# Substitutions in an antibody Fv against a cupin-domain protein

The target was a cupin type-2 domain-containing protein from Actinomycetota, or possibly one domain of it.

Target sequence: MRRVNLSAPEFAYDDQDPDGYRAGMFRMGPLLGAARLGASLYELPPGQALCPYHYEYGEEEWLLVLSGRPTVRHPDGADELEPLDVVCFPRGPEGAHQIRNDSEESVRVLLWSEITHPTATVYPDSGKVGVWTGNRDDDVMVRKSDAVGYYEGED

Starting Fv: VH: QVQLVQSGAEVKKPGSSVKVSCKASGYTFSKSRIEWVRQAPGQGLEWMGIIRLNYGTADYNQRFKGRVTITADESTSTAYMELSSLRSEDTAVYYCARLEIEGYQTMDLWGQGTLVTVSS VL: DIVMTQTPLSLSVTPGQPASISCRSSQSLLYFGRHILLHWYLQKPGQSPQLLIYESIIQYSGVPDRFSGSGSGTDFTLKISRVEAEDVGVYYCMQDVKDPHTFGQGTKLEIK

Computed backbone of the complex, before any changes:
Amino acid sequence: MRRVNLSAPEFAYDDQDPDGYRAGMFRMGPLLGAARLGASLYELPPGQALCPYHYEYGEEEWLLVLSGRPTVRHPDGADELEPLDVVCFPRGPEGAHQIRNDSEESVRVLLWSEITHPTATVYPDSGKVGVWTGNRDDDVMVRKSDAVGYYEGED
Amino acid sequence: QVQLVQSGAEVKKPGSSVKVSCKASGYTFSKSRIEWVRQAPGQGLEWMGIIRLNYGTADYNQRFKGRVTITADESTSTAYMELSSLRSEDTAVYYCARLEIEGYQTMDLWGQGTLVTVSS
Amino acid sequence: DIVMTQTPLSLSVTPGQPASISCRSSQSLLYFGRHILLHWYLQKPGQSPQLLIYESIIQYSGVPDRFSGSGSGTDFTLKISRVEAEDVGVYYCMQDVKDPHTFGQGTKLEIK
């Protein structure tokens, strides 16, 4: 049976990630043949965050802390988590989150979620919306301030 | 059976045009993209352009400076690549390749290739 | 244009031994934090290219388990754990994150 062991993952880093967002990723879903759920293991060095603060309309997401003490920002504030803590981020604004490492030690977290298309992701801090359709030609990331009238451009 | 079958080899004079056909079968042509890639003798692969059949739009590698036109006929499930103002440097094997919108989202099926020889 | 640089350009490998091919891009190939748009193709002698690995790590249907891919961002690797005679040909990495889509120069794999 297909399997991965999380004790020695091969994390991938992108050297063009901006400082503050330099996390290692080990994506498991495709390797295990998953179709409906995605799962990834992440490594957060001290001072790094996984993603900007966001929420997703089409996807419920779950987090398990494997090691270290991440800080999770959410609508009601921020909490430091500890190993074996489990959190659910529901769809919509109440599930808004950012996972960051404010500690001096490396953090490892397992995240899994639905894979849903179409969906939208909102980034409240930067005022952006991403639309993810399942067709890359139709995907877009835009600033909310660039909104246009319904008939603009229509003849 | 799922396949892309290209038109046969051509020999052309400099300054003329060539139109290579790529007939698809065994899948939904209209929900796909057809990409064109060429390979000069002994050389690597060079992307020429794409037609996005779901939108009816085409985009081109600007290196060809408007000499390439990519079209399709959905009634025959056939894509076409026309290269004009041919030069000896255009001697190459021309490939078509498919990407399904809801599939692997990369070129997972290639035609057999069409040798175009431009003799000076 | 995104420049794709492969190393080495040529490999000569004893059957049963491992092989590793590197591909470096001039820009990140991560599409909106969601997809790694780096793909590996093999062109066997006299044949059309064929897909081996897509999105950096995912084996295409029917590709032997000895082929694996890794990397994100700008640095990618294709590994063959035990090279067989049928693996000879030219290996290309390719990006489709931006137009024009671009290929690496190719890595020719030969049997010693």
């Amino acid at each position: 049976m297909r399997r991965v062991n999380l004790s020695a993952p091969e994390f991938a880093y992108d050297d063009q990630d901006p400082d503050g967002y330099r996390a290692g990723m080990f994506r498991m879903g495709p390797l295990l043949g998953a179709a409906r759920l995605g799962a990834s293991l992440y490594e957060l060095p001290p001072g790094q965050a996984l993603c900007p603060y966001h929420y997703e309309y089409g996807e419920e997401e779950w987090l398990l802390v494997l090691s270290g003490r991440p800080t999770v920002r959410h609508p009601d504030g921020a909490d430091e988590l500890e190993p074996l803590d489990v959190v659910c981020f529901p769809r919509g604004p109440e599930g808004a989150h950012q996972i960051r490492n404010d500690s001096e030690e490396s953090v490892r977290v397992l995240l899994w979620s639905e894979i849903t298309h179409p969906t939208a992701t909102v980034y409240p801090d930067s005022g952006k919306v991403g639309v993810w359709t399942g067709n890359r030609d139709d995907d877009v990331m835009v600033r909310k301030s660039d909104a246009v009238g319904y008939y603009e451009g229509e003849d | 059976q799922v396949q892309l079958v290209q038109s046969g080899a051509e020999v052309k004079k400099p300054g003329s045009s060539v139109k290579v056909s790529c007939k698809a079968s065994g899948y939904t042509f209209s929900k796909s993209r057809i990409e064109w890639v060429r390979q000069a003798p002994g050389q690597g692969l060079e992307w020429m352009g794409i037609i996005r059949l779901n939108y009816g739009t085409a985009d081109y590698n600007q290196r060809f400076k408007g000499r390439v036109t990519i079209t399709a006929d959905e009634s025959t499930s056939t894509a076409y690549m026309e290269l004009s103002s041919l030069r000896s440097e255009d001697t190459a094997v021309y490939y078509c390749a498919r990407l399904e919108i809801e599939g692997y989202q990369t070129m997972d099926l290639w035609g057999q290739g069409t040798l175009v020889t431009v003799s000076s | 244009d995104i420049v794709m640089t492969q190393t080495p350009l040529s490999l000569s490998v004893t059957p049963g031994q491992p092989a590793s091919i590197s591909c470096r891009s001039s820009q990140s190939l991560l599409y909106f934090g969601r997809h790694i748009l780096l793909h590996w193709y093999l062109q066997k002698p006299g044949q059309s290219p064929q897909l081996l690995i897509y999105e950096s790590i995912i084996q295409y249907s029917g590709v032997p388990d000895r082929f694996s891919g890794s990397g994100s961002g700008t640095d990618f690797t294709l590994k063959i754990s035990r090279v067989e005679a049928e693996d000879v040909g030219v290996y290309y990495c390719m990006q489709d994150v931006k137009d024009p889509h671009t290929f690496g120069q190719g890595t020719k794999l030969e049997i010693k």

The site joined an acidic loop around D14 and D15, a stretch from R27 to L31, a strand surface bearing W132 and M141, and a charged, partly helical segment from N135 to D139. Antibody residues are marked HC (heavy chain) or LC (light chain) and numbered sequentially along each chain; unmarked residues belong to the target. Nothing here was measured: all structures and effects on binding are predictions. Each mutant was built on, and compared with, the best design so far, called the reference.

## 1. HC N54E

HC N54E, in CDR-H2, was a predicted loss. The asparagine had only grazed N135 and D137. Glutamate hydrogen-bonded to N135, but among other shifts HC Y55 stopped resting against D137 and HC Q105 lost its backbone bond to R136. A negative charge may be unwelcome so near D137.

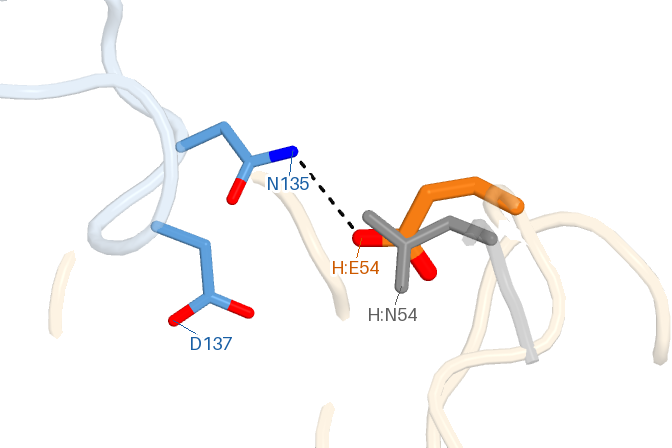
HC N54E beside N135 and D137, with the old side chain gray, the new one orange and target residues blue. In every panel, a dashed line is a polar contact in that particular model; the text counts only contacts that most of the models share.

## 2. LC Y31T

The CDR-L1 substitution LC Y31T was predicted to be neutral and was not kept. Tyrosine had lain against R136 and D139 and hydrogen-bonded to the R136 backbone, whereas threonine made no lasting contact. The salt bridge from LC D96 to R136 also disappeared. New contacts, LC H35 with R136 and the LC R34 backbone with R27, may have compensated.

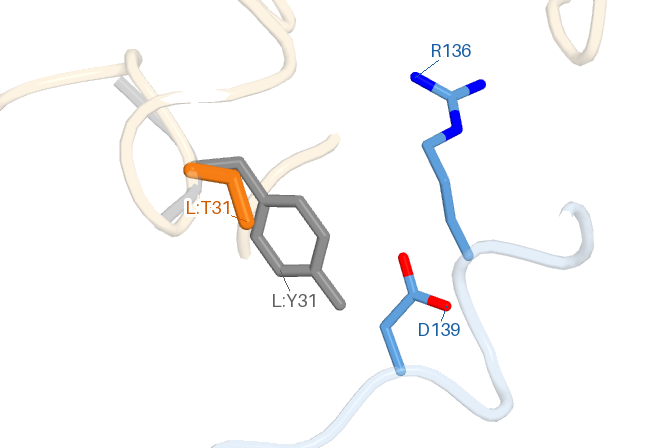
LC Y31T with target R136 and D139.

## 3. LC R34M

LC R34M, also in CDR-L1, came out behind in the prediction. Methionine preserved the packing against W132 but could not replace the arginine's salt bridge to E59, suggesting that a nonpolar chain alone was not enough here.

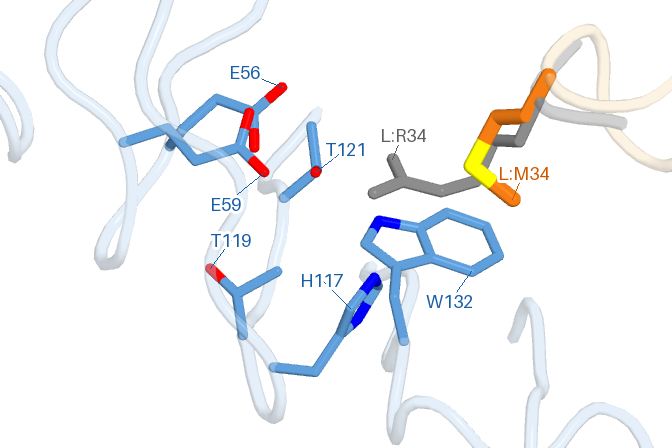
LC R34M among target residues including E56, E59 and W132.

## 4. HC Y104I

With HC Y104I in CDR-H3, the Fv was predicted to bind better, and this mutant became the reference. Tyrosine had no stable target contact, and isoleucine only brushed R136. Neighboring HC Q105, however, gained a hydrogen bond to the R136 backbone, while LC Y31 lost its packing against D139. The benefit may have been indirect, with the smaller, branched side chain helping the loop settle.

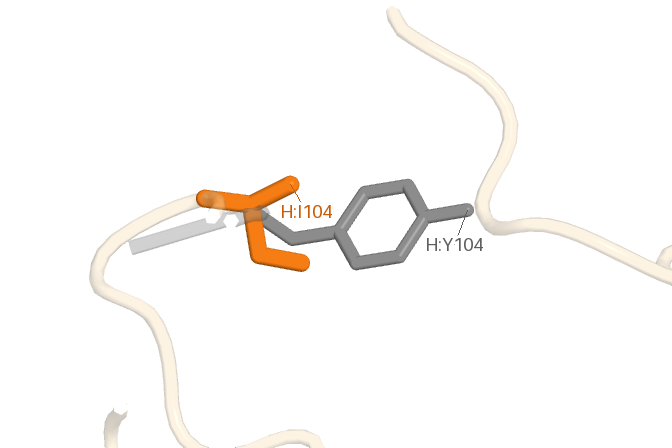
HC Y104I, with no target residue near enough to be drawn.

## 5. LC R34M

On the new reference, LC R34M was again predicted to be deleterious. This time the arginine had no salt bridge to lose, and both side chains lay against W132. Elsewhere, HC Y55 lost a hydrogen bond to the D137 backbone. General attraction to nearby E56 and E59 would fit both results better than any single salt bridge.

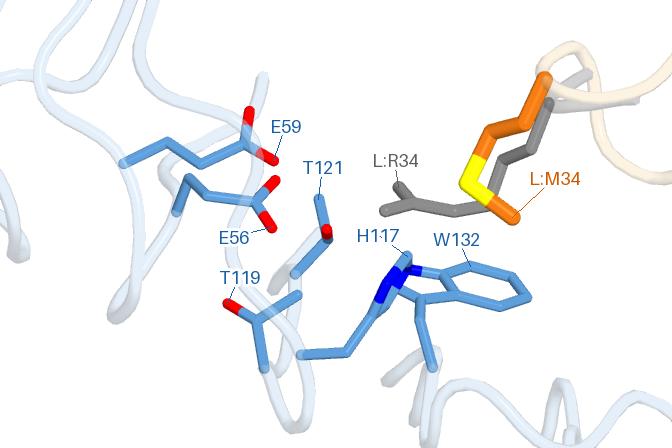
LC R34M near target W132, E56 and E59.

## 6. LC I57P

LC I57P, in CDR-L2, produced a large predicted loss. Isoleucine had nestled against R27, P30 and L31, while proline reached only L31. Besides covering less of this patch, proline restricts the backbone and removes its amide hydrogen, which may have strained the loop.

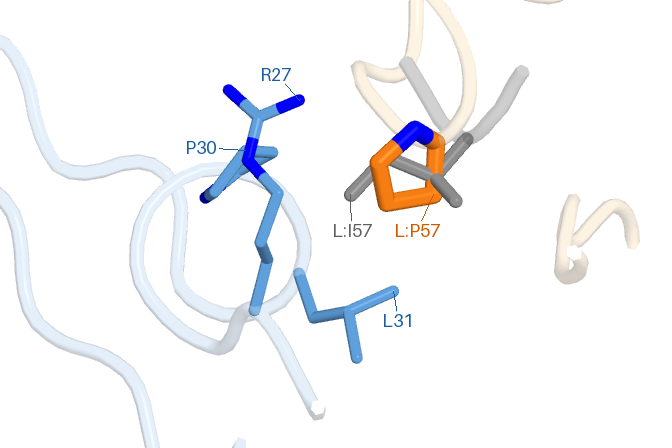
LC I57P with target R27, P30 and L31.

## 7. HC R52G

The CDR-H2 mutant HC R52G was inferior by the score. Removing the side chain abolished a salt bridge to D137, and HC Y55 lost both its packing and its hydrogen bond there. The arginine probably complemented the acid and helped position the tyrosine.

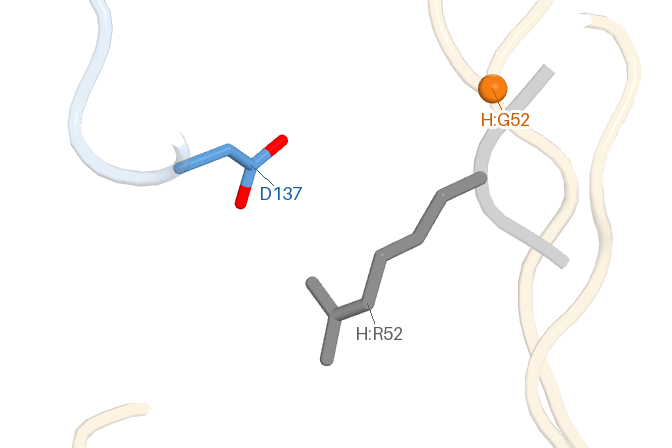
HC R52G next to target D137.

## 8. HC Q105E

HC Q105E, in CDR-H3, was predicted to bind worse. Glutamate retained the glutamine's contacts with R136 and even added a salt bridge, but the hydrogen bond to the G134 backbone vanished, as did that from HC Y55 to the D137 backbone. Glutamine's amide can donate hydrogen bonds to backbone carbonyls, which a carboxylate cannot, and this apparently outweighed the new charge pair.

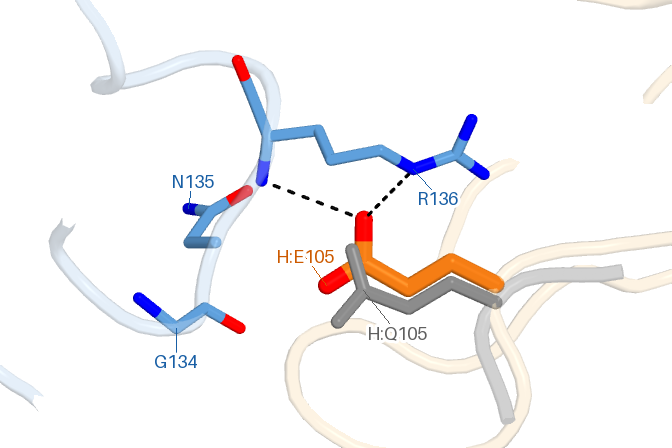
HC Q105E alongside target G134, N135 and R136.

## 9. LC I57R

LC I57R fell behind the reference in the prediction. Isoleucine's close fit against R27, P30 and L31 gave way to glancing contacts with E10 to A12, M25 to R27, and L31. As with proline, poorer packing was a likely cause, perhaps compounded here by a positive charge near R27.

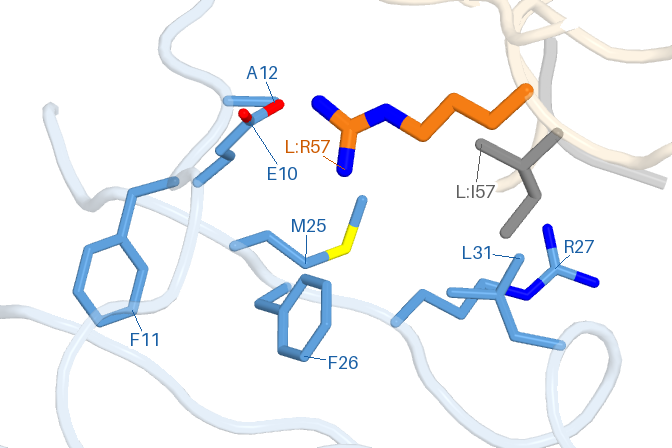
LC I57R with target E10 to A12, M25 to R27, and L31.

## 10. LC L30K

LC L30K, in CDR-L1, was a predicted gain and was carried forward. Leucine had made no persistent contact, whereas lysine lay along D14 and formed salt bridges with D14 and D17. A long, positive side chain seemed to suit this acidic loop, enough to offset the loss of the HC Y55 bond to the D137 backbone.

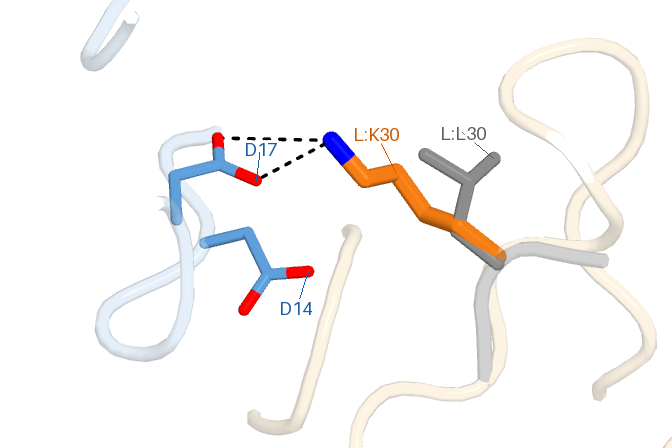
LC L30K beside target D14 and D17.

## 11. LC D96N

In CDR-L3, LC D96N came out about level in the prediction, so the reference stayed. The salt bridge to R136 was replaced by a hydrogen bond from the asparagine's backbone. HC Q105 and LC Y31 traded bonds to the target backbone for bonds to the R136 and D139 side chains, respectively, possibly balancing the change.

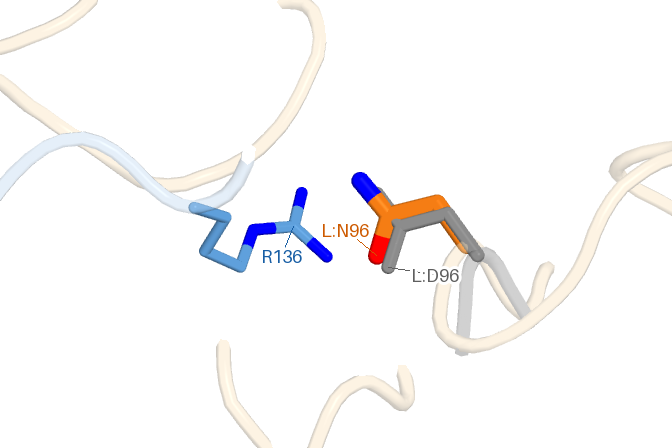
LC D96N with target R136.

## 12. HC I101Q

The CDR-H3 substitution HC I101Q made little predicted difference and was set aside. Glutamine rested against N135 as isoleucine had, and LC I57 picked up contact with P30. This position did not appear to require a hydrophobic residue.

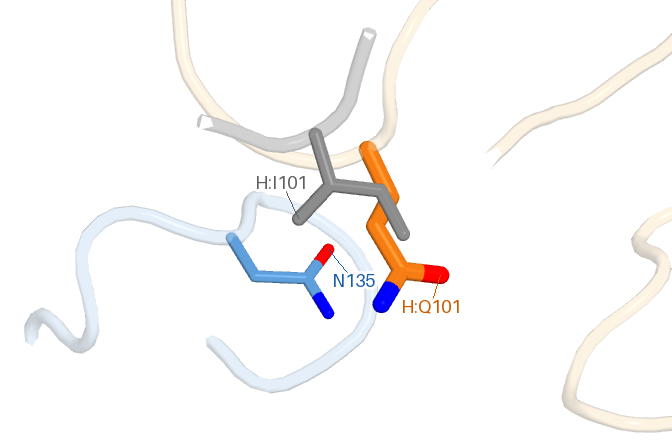
HC I101Q next to target N135.

## 13. HC I101E

HC I101E was predicted to be deleterious. Glutamate kept the packing against N135 and added a hydrogen bond to it, so the contacts did not explain the loss. Since the similarly sized glutamine was tolerated, negative charge near the acidic D137 to D139 stretch was a plausible cause.

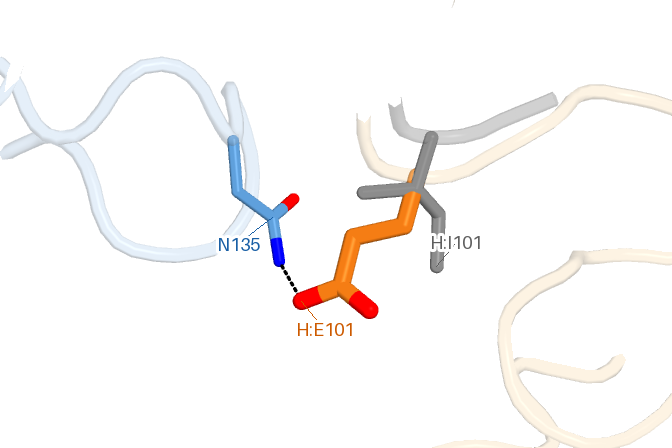
HC I101E next to target N135.

## 14. HC L99S

HC L99S, in CDR-H3, came out ahead in the prediction and was kept. Neither residue made steady contact with the target. HC Y55 regained its bond to the D137 backbone and LC Y31 gained one to D139, while HC I101 lost its packing against N135. The smaller residue may have let the loops shift, but the contacts gave no direct explanation.

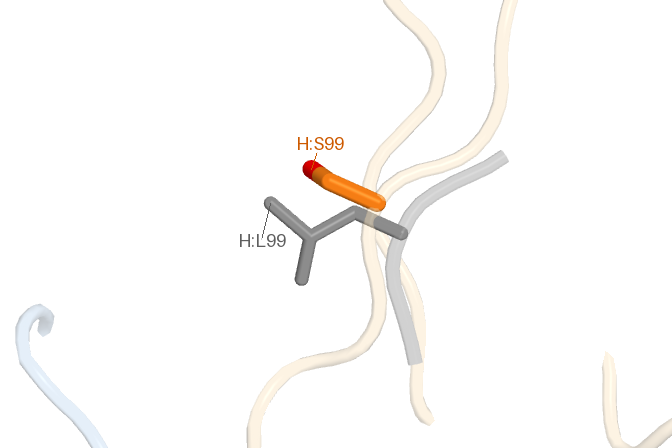
HC L99S, with no target residue close enough to appear.

## The best design and what the predictions favor

The best design combined HC Y104I, LC L30K and HC L99S. It was predicted to bind far better than the start, with a confidently modelled interface.

Final Fv: VH: QVQLVQSGAEVKKPGSSVKVSCKASGYTFSKSRIEWVRQAPGQGLEWMGIIRLNYGTADYNQRFKGRVTITADESTSTAYMELSSLRSEDTAVYYCARSEIEGIQTMDLWGQGTLVTVSS VL: DIVMTQTPLSLSVTPGQPASISCRSSQSLKYFGRHILLHWYLQKPGQSPQLLIYESIIQYSGVPDRFSGSGSGTDFTLKISRVEAEDVGVYYCMQDVKDPHTFGQGTKLEIK

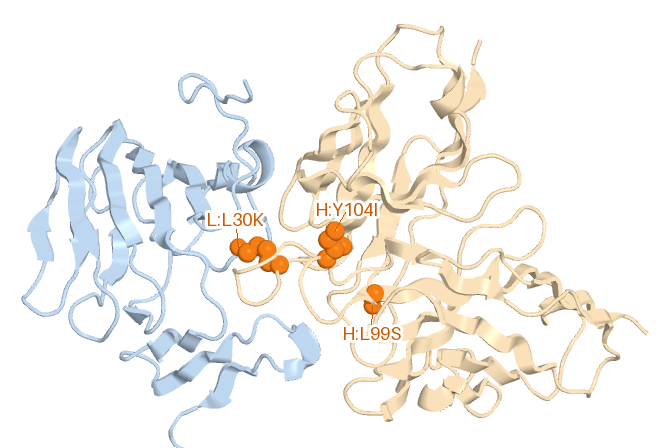
The final complex, with the target pale blue, the Fv pale orange and the side chains from HC L99S, HC Y104I and LC L30K as orange spheres.

The predictions favor positive side chains facing the target's acids: LC K30 at D14 and D17, LC R34 near E56 and E59, and HC R52 at D137. They also favor a branched hydrophobic residue, LC I57, against R27, P30 and L31, and a neutral amide, HC Q105, at the backbone of G134 and R136. In CDR-H3, the smaller HC S99 and HC I104 were preferred despite making little or no target contact. HC R33 and HC Y55 at D137, and LC F32 against W132 and M141, also formed part of the modelled interface but were not varied.

LC Y31T, LC D96N and HC I101Q were tolerated without benefit. The predictions argue against arginine and especially proline at LC 57, against methionine at LC 34 or glycine at HC 52, and against glutamate at HC 54, 101 or 105, even where it adds a hydrogen bond or salt bridge.